Side-chain changes in an antibody Fv against a DUF1508 protein

An aspartate on a target loop, surrounded by serines and basic side chains from the binder's CDR-H2, stood out in an already acidic site. The target was a DUF1508 domain-containing protein from a Caldilineaceae bacterium, and the binder was an antibody Fv. All structures and binding outcomes here were computed predictions, never measured in an assay.

Target sequence: MASRFISTFVAENGDSWRFEYDHDTGQGIVTGSDIDADERYKVIEGVANDLVMDSEEKRWLLAAWEEATGRRSEFHDEISA

Starting design: VH: DVQLVESGGGLVQPGGSRKLSCAASGFTFGSKSMHWVRQAPEMGLEWVAYIRKSGSKKYYGDTVKGRFTISRDNPKNTLFLQMTSLRSEDTAMYYCARRSLSLDDDDEPENYWGQGTSVTVSS VL: NIMLTQSPSSLAVSAGERVTMSCKSTQSDLLGLLLYKNLAWYQQKPGQSPKLLIYWRTNRASGVPDRFTGSGSGTDFTLTINSVQPEDLAVYYCHQRDKPYTFGGGTKLEIK

Predicted starting complex, target first:
Amino acid sequence: MASRFISTFVAENGDSWRFEYDHDTGQGIVTGSDIDADERYKVIEGVANDLVMDSEEKRWLLAAWEEATGRRSEFHDEISA
Amino acid sequence: DVQLVESGGGLVQPGGSRKLSCAASGFTFGSKSMHWVRQAPEMGLEWVAYIRKSGSKKYYGDTVKGRFTISRDNPKNTLFLQMTSLRSEDTAMYYCARRSLSLDDDDEPENYWGQGTSVTVSS
Amino acid sequence: NIMLTQSPSSLAVSAGERVTMSCKSTQSDLLGLLLYKNLAWYQQKPGQSPKLLIYWRTNRASGVPDRFTGSGSGTDFTLTINSVQPEDLAVYYCHQRDKPYTFGGGTKLEIK
Repeated sequence: MASRFISTFVAENGDSWRFEYDHDTGQGIVTGSDIDADERYKVIEGVANDLVMDSEEKRWLLAAWEEATGRRSEFHDEISA
Repeated sequence: DVQLVESGGGLVQPGGSRKLSCAASGFTFGSKSMHWVRQAPEMGLEWVAYIRKSGSKKYYGDTVKGRFTISRDNPKNTLFLQMTSLRSEDTAMYYCARRSLSLDDDDEPENYWGQGTSVTVSS
Repeated sequence: NIMLTQSPSSLAVSAGERVTMSCKSTQSDLLGLLLYKNLAWYQQKPGQSPKLLIYWRTNRASGVPDRFTGSGSGTDFTLTINSVQPEDLAVYYCHQRDKPYTFGGGTKLEIK
């Protein structure tokens, strides 16, 4: 059975994003076409801390994490507001 | 060797403008996100601005939002900070910085800073 | 929002003494599990730019003497200097990469 969830997103400016969640380890990782090529950012509660994102990008990532985990993030109200 | 050299500082009157430059060498500049960080006299470090590697997205600290613009010229390996509506509170040493996050606990994150360029806003 | 509170704001000690300084985050323990792993300490000597000292809470950066030790868990983090040397005169900043580049207010270390 597949143990990974994958979501991709193309922002209004054409930047591409990829979120990957591994159900076996509980690790979420986000990567993007316009961030450092050798970096993969860890995602906790739908947030990629230490990565500067705009509202569009933050809302996508939160929604993807909530879909992958079936959980509501601690940051849901802050980011979805 | 990675090198970052800031320039363009100096004395400026309140309400004035100034454009800072940061010349980068020793790495592929266009593949790295860049920052400006400042330190006022006898104060701690304050993050000022961030720009993605292509320059398409830019983010600012609350104290400078609307007054400062970060930009980059990747073919020329140069980062810029355009400052306008300068206030006495903007008096600081300004550093450009390259930072990256490592996913592996054992890997030391890259953290390179320039020597800084001083901006003094005085009437 | 995440805040980093450093204490004390300054201290003065004699060479050879052991010093401990603190950095406290307002982040919750759950989210802090990843975030406190990504805590760093910077040293800024007079007239110099900041230098990375400790990353991932406990790992010394290249060239950093073993008298510098980072520790802590949850929301409380500590930098310890086992036997302070005169060249350790500096301001020490903690830093979390949880929001864009949040720094603590710093701890100034003076040598008597």

Binder residues carry H: or L: for the heavy or light chain and are numbered sequentially along each; target residues have no prefix. At the start, H:S54 hydrogen-bonded to that aspartate, D34, while H:R52 and H:K57 paired with nearby acids. H:Y50, H:Y59 and L:Y101 gathered around V52.

If the binder took on H:S56G/H:Y59K/H:L101I/L:D98G, its engagement with the target was predicted to be preserved. H:G56 gave up the serine's hydrogen bonds to N13 and D34, and H:K59 touched V52 but no longer M53 or D54. H:I101 kept the backbone hydrogen bond to E39 and extended its packing from Y41 to E39 and D50. The lost contacts were apparently dispensable or compensated. The starting design remained the running best.

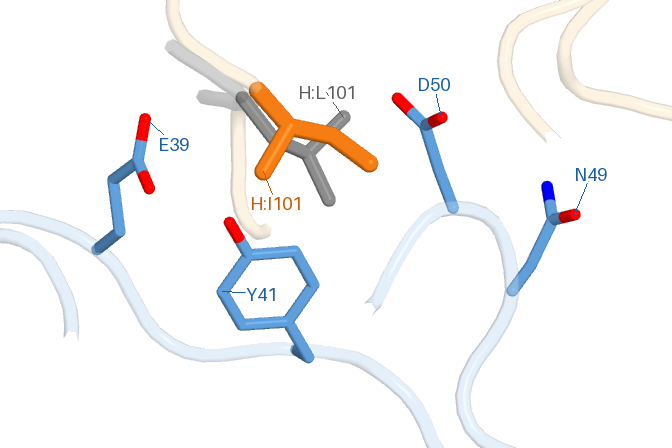
H:L101I near E39, Y41 and D50, with the old side chain gray, the new one orange and target residues blue. Dashes in these pictures mark polar contacts in a single prediction; the text follows the consensus of the predictions, so the two can differ.

H:R52K/H:K57Y/H:S100N/L:S28L was assessed next, and its predicted binding fell far below the running best. Beforehand, H:R52 had formed salt bridges with D15 and E57, H:K57 had paired with D54 and E57, and H:S100 had hydrogen-bonded to E39. The variant could not be placed reliably, so weakened charge pairing was only a plausible explanation.

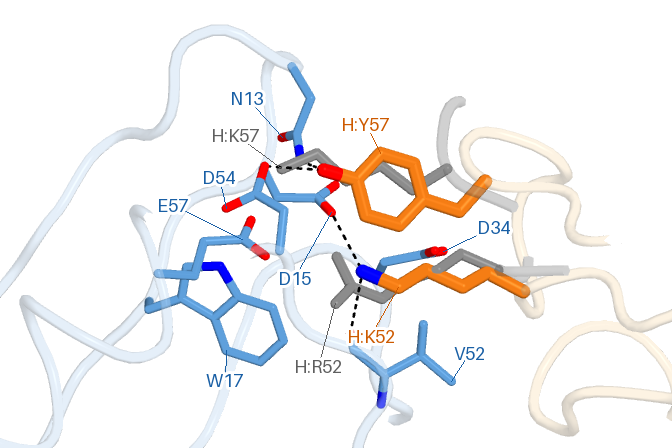
H:R52K/H:K57Y with target residues D15, W17, D54 and E57.

Between the running best and the H:S54N/L:D98E variant, the better predicted binder was the running best. H:S54 had bonded to D34 through backbone and hydroxyl, whereas L:D98 had no lasting contact. The variant's position was uncertain, but the larger asparagine may have fitted poorly against D34.

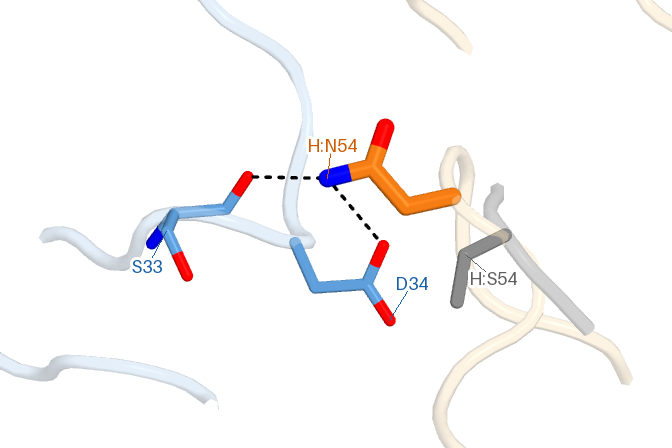
H:S54N beside target residues S33 and D34.

With H:S31Q/H:L103M/L:L35I, the modelled association seemed to hold. H:Q31 only grazed D36, and L:I35 stayed off the target. H:M103 kept the leucine's contact with R40 but lost Y41, while L:L33 picked up E45. These looked like minor trades, and the changes were not kept.

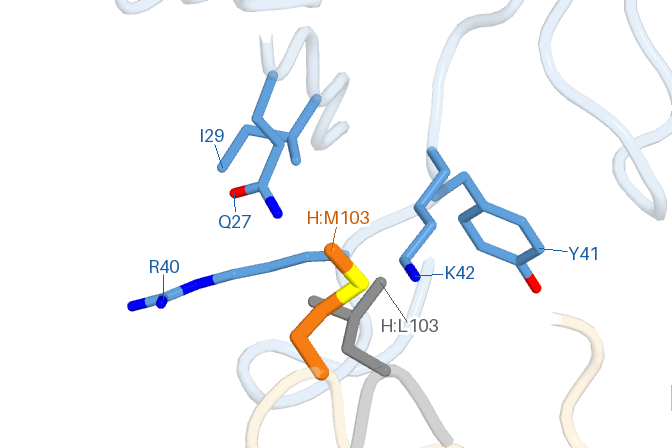
H:L103M near target residues R40, Y41 and K42.

Against the target, H:K32R/H:L101F/H:L103I made for essentially unchanged predicted binding. H:R32 added a salt bridge with D36 to the existing pairing with D38. H:F101 exchanged E39 and Y41 for D50, and H:I103 retained only R40. Gains may have offset losses, and the running best stood.

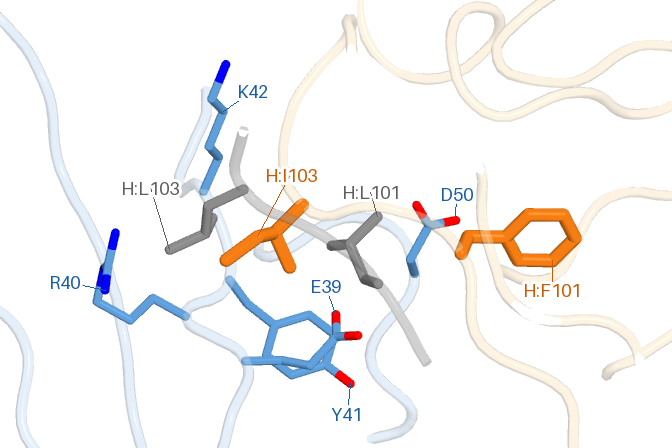
H:L101F/H:L103I among target residues E39, R40, Y41 and D50.

The H:Y50K/H:S54N/L:L35V variant was predicted to be far less able to bind, and no dependable complex emerged. It again replaced the serine at D34, and it put a charge where the H:Y50 ring had rested on V52. Lysine against a nonpolar valine could have added to the cost.

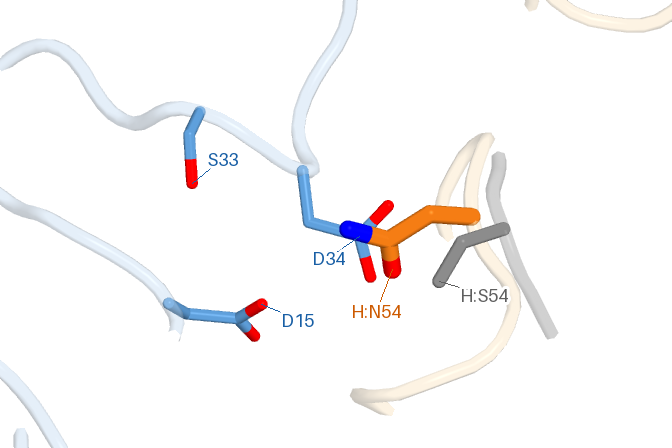
H:S54N overlaid on the earlier design's pose, near target residues D15, S33 and D34.

If the binder carried H:S54V/L:S28F/L:L35A/L:K99Y, its engagement was expected to be impaired. Of the replaced residues, only H:S54 had steadily touched the target, and branched valine had no hydroxyl to offer D34. The new geometry was unresolved. Like the asparagine variants, this suggested a preference for serine, though none changed it alone.

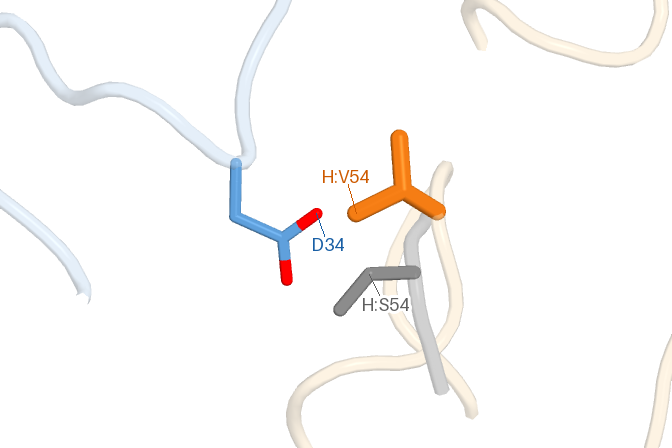
H:S54V beside target residue D34.

On assessment, H:Y59F/H:S100F/L:L31Y/L:R97Y far outperformed the running best in predicted binding. L:Y31 kept the leucine's contact with F75 and added a hydrogen bond to E78. H:F59 still covered V52, M53 and D54, without the hydroxyl's bond to the D54 backbone. L:Y97 lay against D50 without the former salt bridge, and H:F100 lost the serine's bond to E39 and found no steady partner. The E78 bond may have helped, but the contacts did not explain so large a gain. All four changes were carried forward.

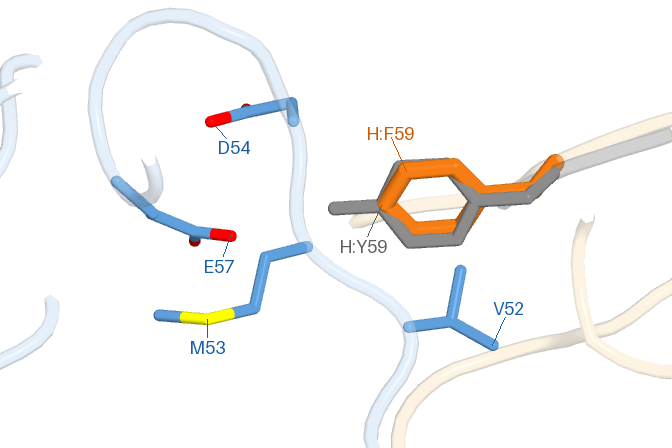
H:Y59F with target residues V52, M53 and D54.

Of the running best and the H:F59L/H:L103F/L:Y31F/L:L35V variant, the running best was predicted to bind far better. The changes removed the ring over V52, M53 and D54, removed the hydroxyl that reached E78, and enlarged H:L103. Any of these could have mattered, and the modelled complex was too uncertain to distinguish them.

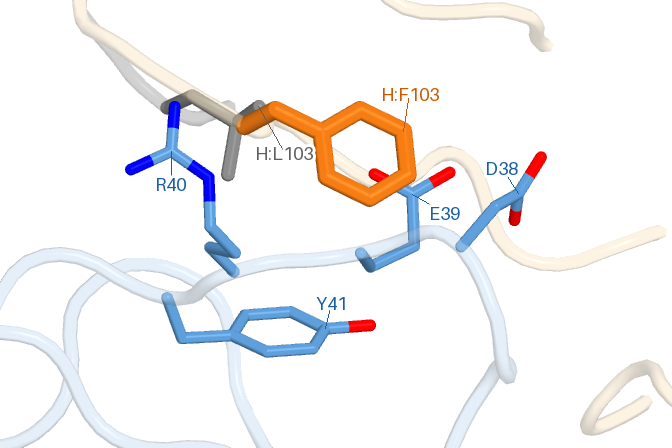
H:L103F overlaid on the earlier design's pose, near target residues E39, R40 and Y41.

With H:S56H/H:L101D/L:D98V, the computed association seemed to improve. H:L101 had only brushed E39 and D50, whereas H:D101 sat against D50 and bonded to it through its own backbone. H:H56 lost the bond to D34, and L:V98 made no steady contact. Elsewhere, H:R98 paired with E39, and H:S31 and H:K32 took over D36 from H:S33. Since aspartate offered D50 no charge attraction, the backbone bond or these rearrangements seemed likelier causes. The variant became the running best.

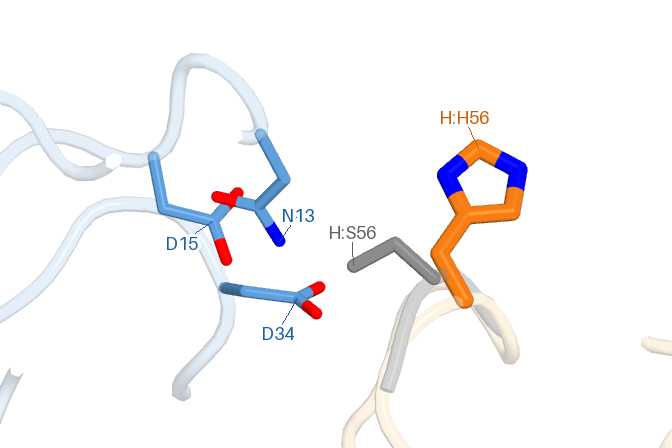
H:S56H near target residues N13, D15 and D34.

Against the target, H:K53H/H:K57T/L:N38Q made for a far worse predicted binder. H:H53 still touched D34 and I35 and bonded to D34, but lost the bonds to their backbone. H:T57 traded the D54 salt bridge for a hydrogen bond to D15. L:Q38 leaned on I44 and N49 without the earlier bond to N49. Removing two lysines from such an acidic site was probably costly.

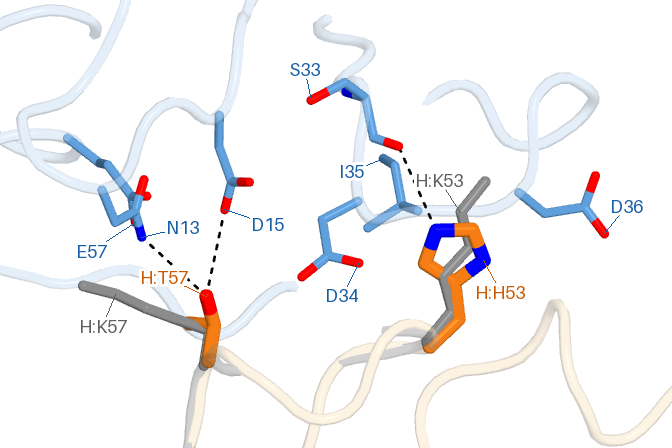
H:K53H/H:K57T with target residues D15, D34 and I35.

The H:K57D/H:F59T/H:R99L/H:D101N variant was expected to leave the Fv much less able to bind, and its placement was unreliable. H:K57 had paired with D54, and H:R99 with D50. Reversing one charge and deleting the other likely spoiled those attractions, while threonine offered V52 less surface than phenylalanine had.

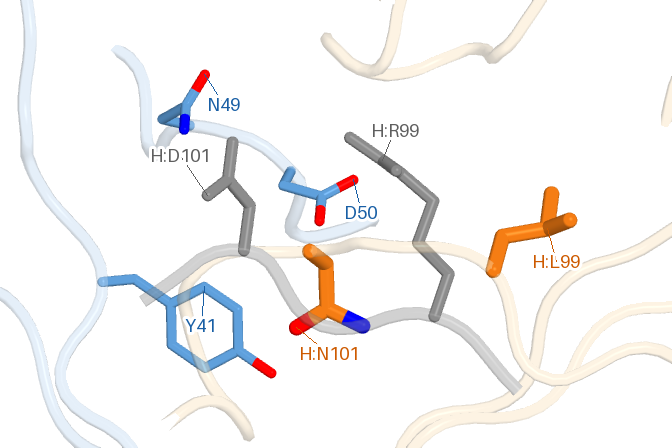
H:R99L/H:D101N overlaid on the earlier design's pose, near target residues Y41, N49 and D50.

If the binder took on H:F59Y/H:F100Y/L:L34F/L:P100Y, its engagement was predicted to be severely impaired. H:Y59 regained the bond to the D54 backbone, and L:F34 stayed on I44. However, H:F100 had by now settled against E39 and Y41, and H:Y100 held neither. L:Y100 lost the proline's faint touch on V52. The binder shifted, separating H:R98 from E39 and moving H:D101 from D50 toward the like-charged E39. Disruption of CDR-H3 plausibly outweighed the restored bond.

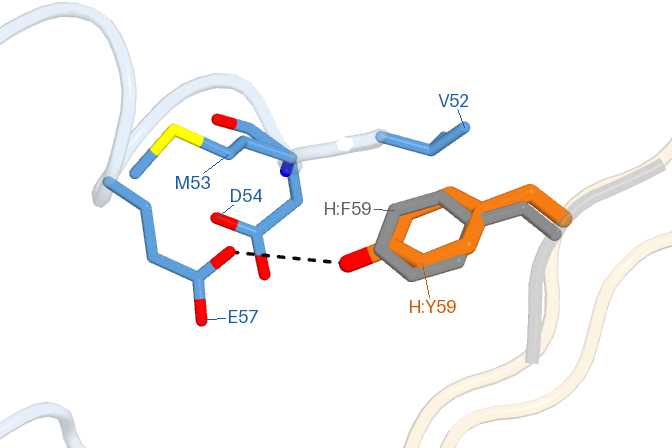
H:F59Y beside target residues V52, M53 and D54.

When H:S31I/H:D101F was assessed, it outperformed the running best in predicted binding and replaced it. H:I31 packed against D36 where serine had hydrogen-bonded. H:F101 kept the packing and backbone bond to D50, and neighboring H:S102 gained contacts with Y41, N49 and the K42 backbone, although H:R99 and H:L103 lost some packing. A backbone bond needs no acidic side chain, so shedding the charge beside D50 may have helped, but the two changes were not separated.

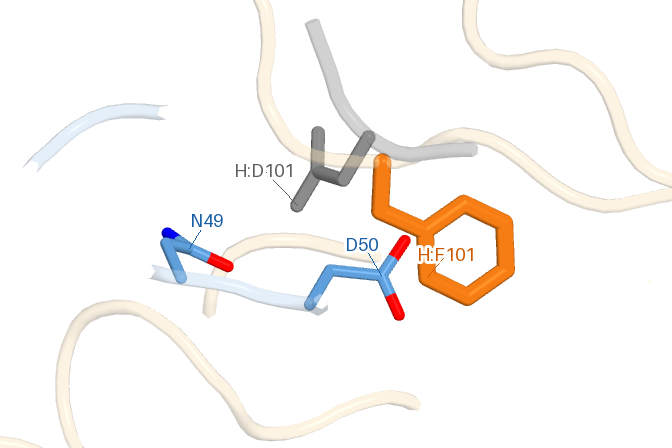
H:D101F with target residues N49 and D50.

Between the running best and the H:D104E/L:Y31M/L:N38Y/L:Y101I variant, the prediction favored the running best. H:E104 lost the aspartate's salt bridge with K42 despite keeping its charge. L:M31, L:Y38 and L:I101 still packed against F75, N49 and V52, respectively, but the hydrogen bonds to E78, N49 and D50 disappeared. Packing alone apparently did not replace these polar contacts.

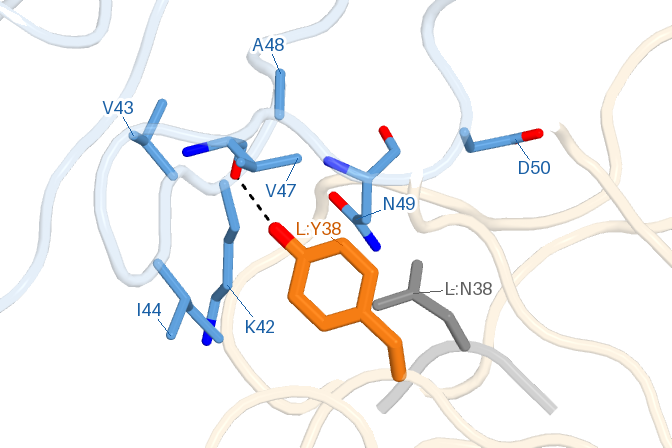
L:N38Y near target residues I44, N49 and D50.

With H:F59Y/H:D104Q, the modelled association seemed to deteriorate. H:Y59 touched V52 but no longer M53 or D54, and neutral H:Q104 lost the pairing with K42. L:L33 also left E74, and L:K37 lost its backbone bond to N49. Either change could have been responsible.

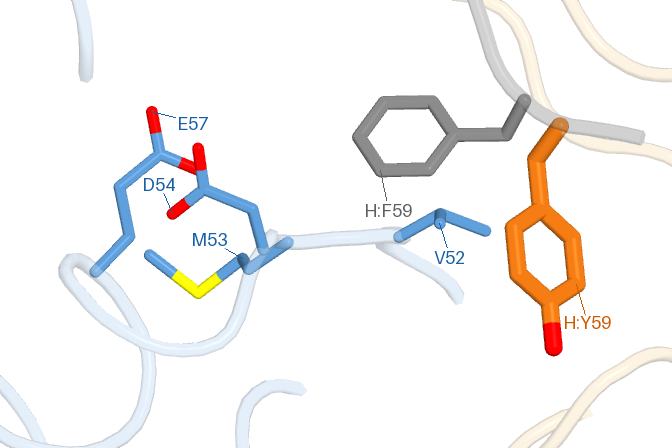
H:F59Y with target residues V52, M53, D54 and E57.

Against the target, H:R52K/L:P100G made for far weaker predicted binding. H:K52 kept the bond to the V52 backbone but lost the arginine's contact with W17 and salt bridge with E57. L:G100 only skimmed D50 and L51. The binder shifted, and H:I31 and H:K32 let go of D36. Arginine's flat, longer-reaching guanidinium group probably offered more than charge, though glycine could also have loosened CDR-L3.

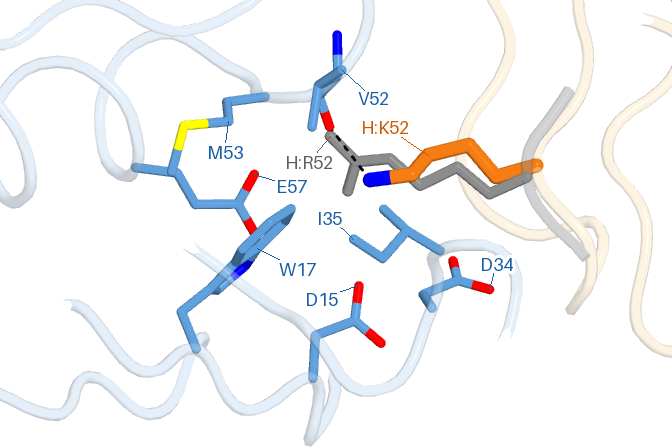
H:R52K among target residues W17, D34, V52 and E57.

The best design overall carried H:S31I/H:S56H/H:Y59F/H:S100F/H:L101F/L:L31Y/L:R97Y/L:D98V and was predicted to bind far better than the start, in a confidently modelled complex.

Final design: VH: DVQLVESGGGLVQPGGSRKLSCAASGFTFGIKSMHWVRQAPEMGLEWVAYIRKSGHKKFYGDTVKGRFTISRDNPKNTLFLQMTSLRSEDTAMYYCARRFFSLDDDDEPENYWGQGTSVTVSS VL: NIMLTQSPSSLAVSAGERVTMSCKSTQSDLYGLLLYKNLAWYQQKPGQSPKLLIYWRTNRASGVPDRFTGSGSGTDFTLTINSVQPEDLAVYYCHQYVKPYTFGGGTKLEIK

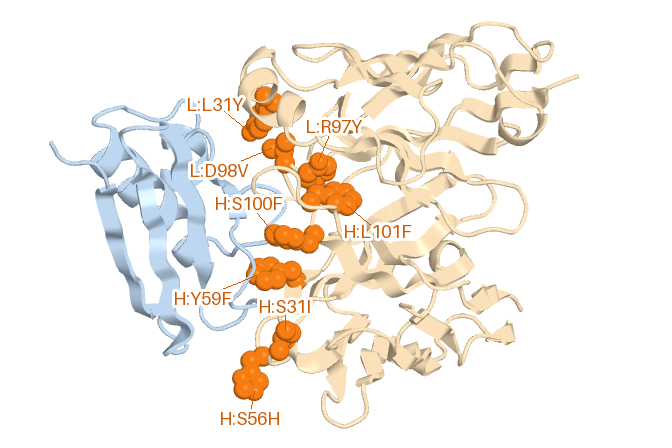
The final complex, with the target pale blue, the binder pale orange and side chains that differ from the start as orange spheres.

Because changes always came in groups, the preferences at single positions remained inferences. The predictions favored basic residues facing the target's acids: arginine at H:52 against W17 and E57, lysines at H:53 and H:57 by D34 and D54, and arginines at H:98 and H:99 for E39 and D50. They favored a small serine at H:54 for D34 and aspartate at H:104 for K42. Around these, they favored phenylalanines at H:59, H:100 and H:101, against V52, Y41 and D50, and side chains able to both pack and hydrogen-bond, as L:Y31, L:N38 and L:Y101 did. H:31 and H:56 tolerated varied side chains. The predictions argued against removing the positive charges, enlarging H:S54, stripping the light chain's hydrogen-bonding groups, or assuming that arginine to lysine, aspartate to glutamate or phenylalanine to tyrosine would be harmless.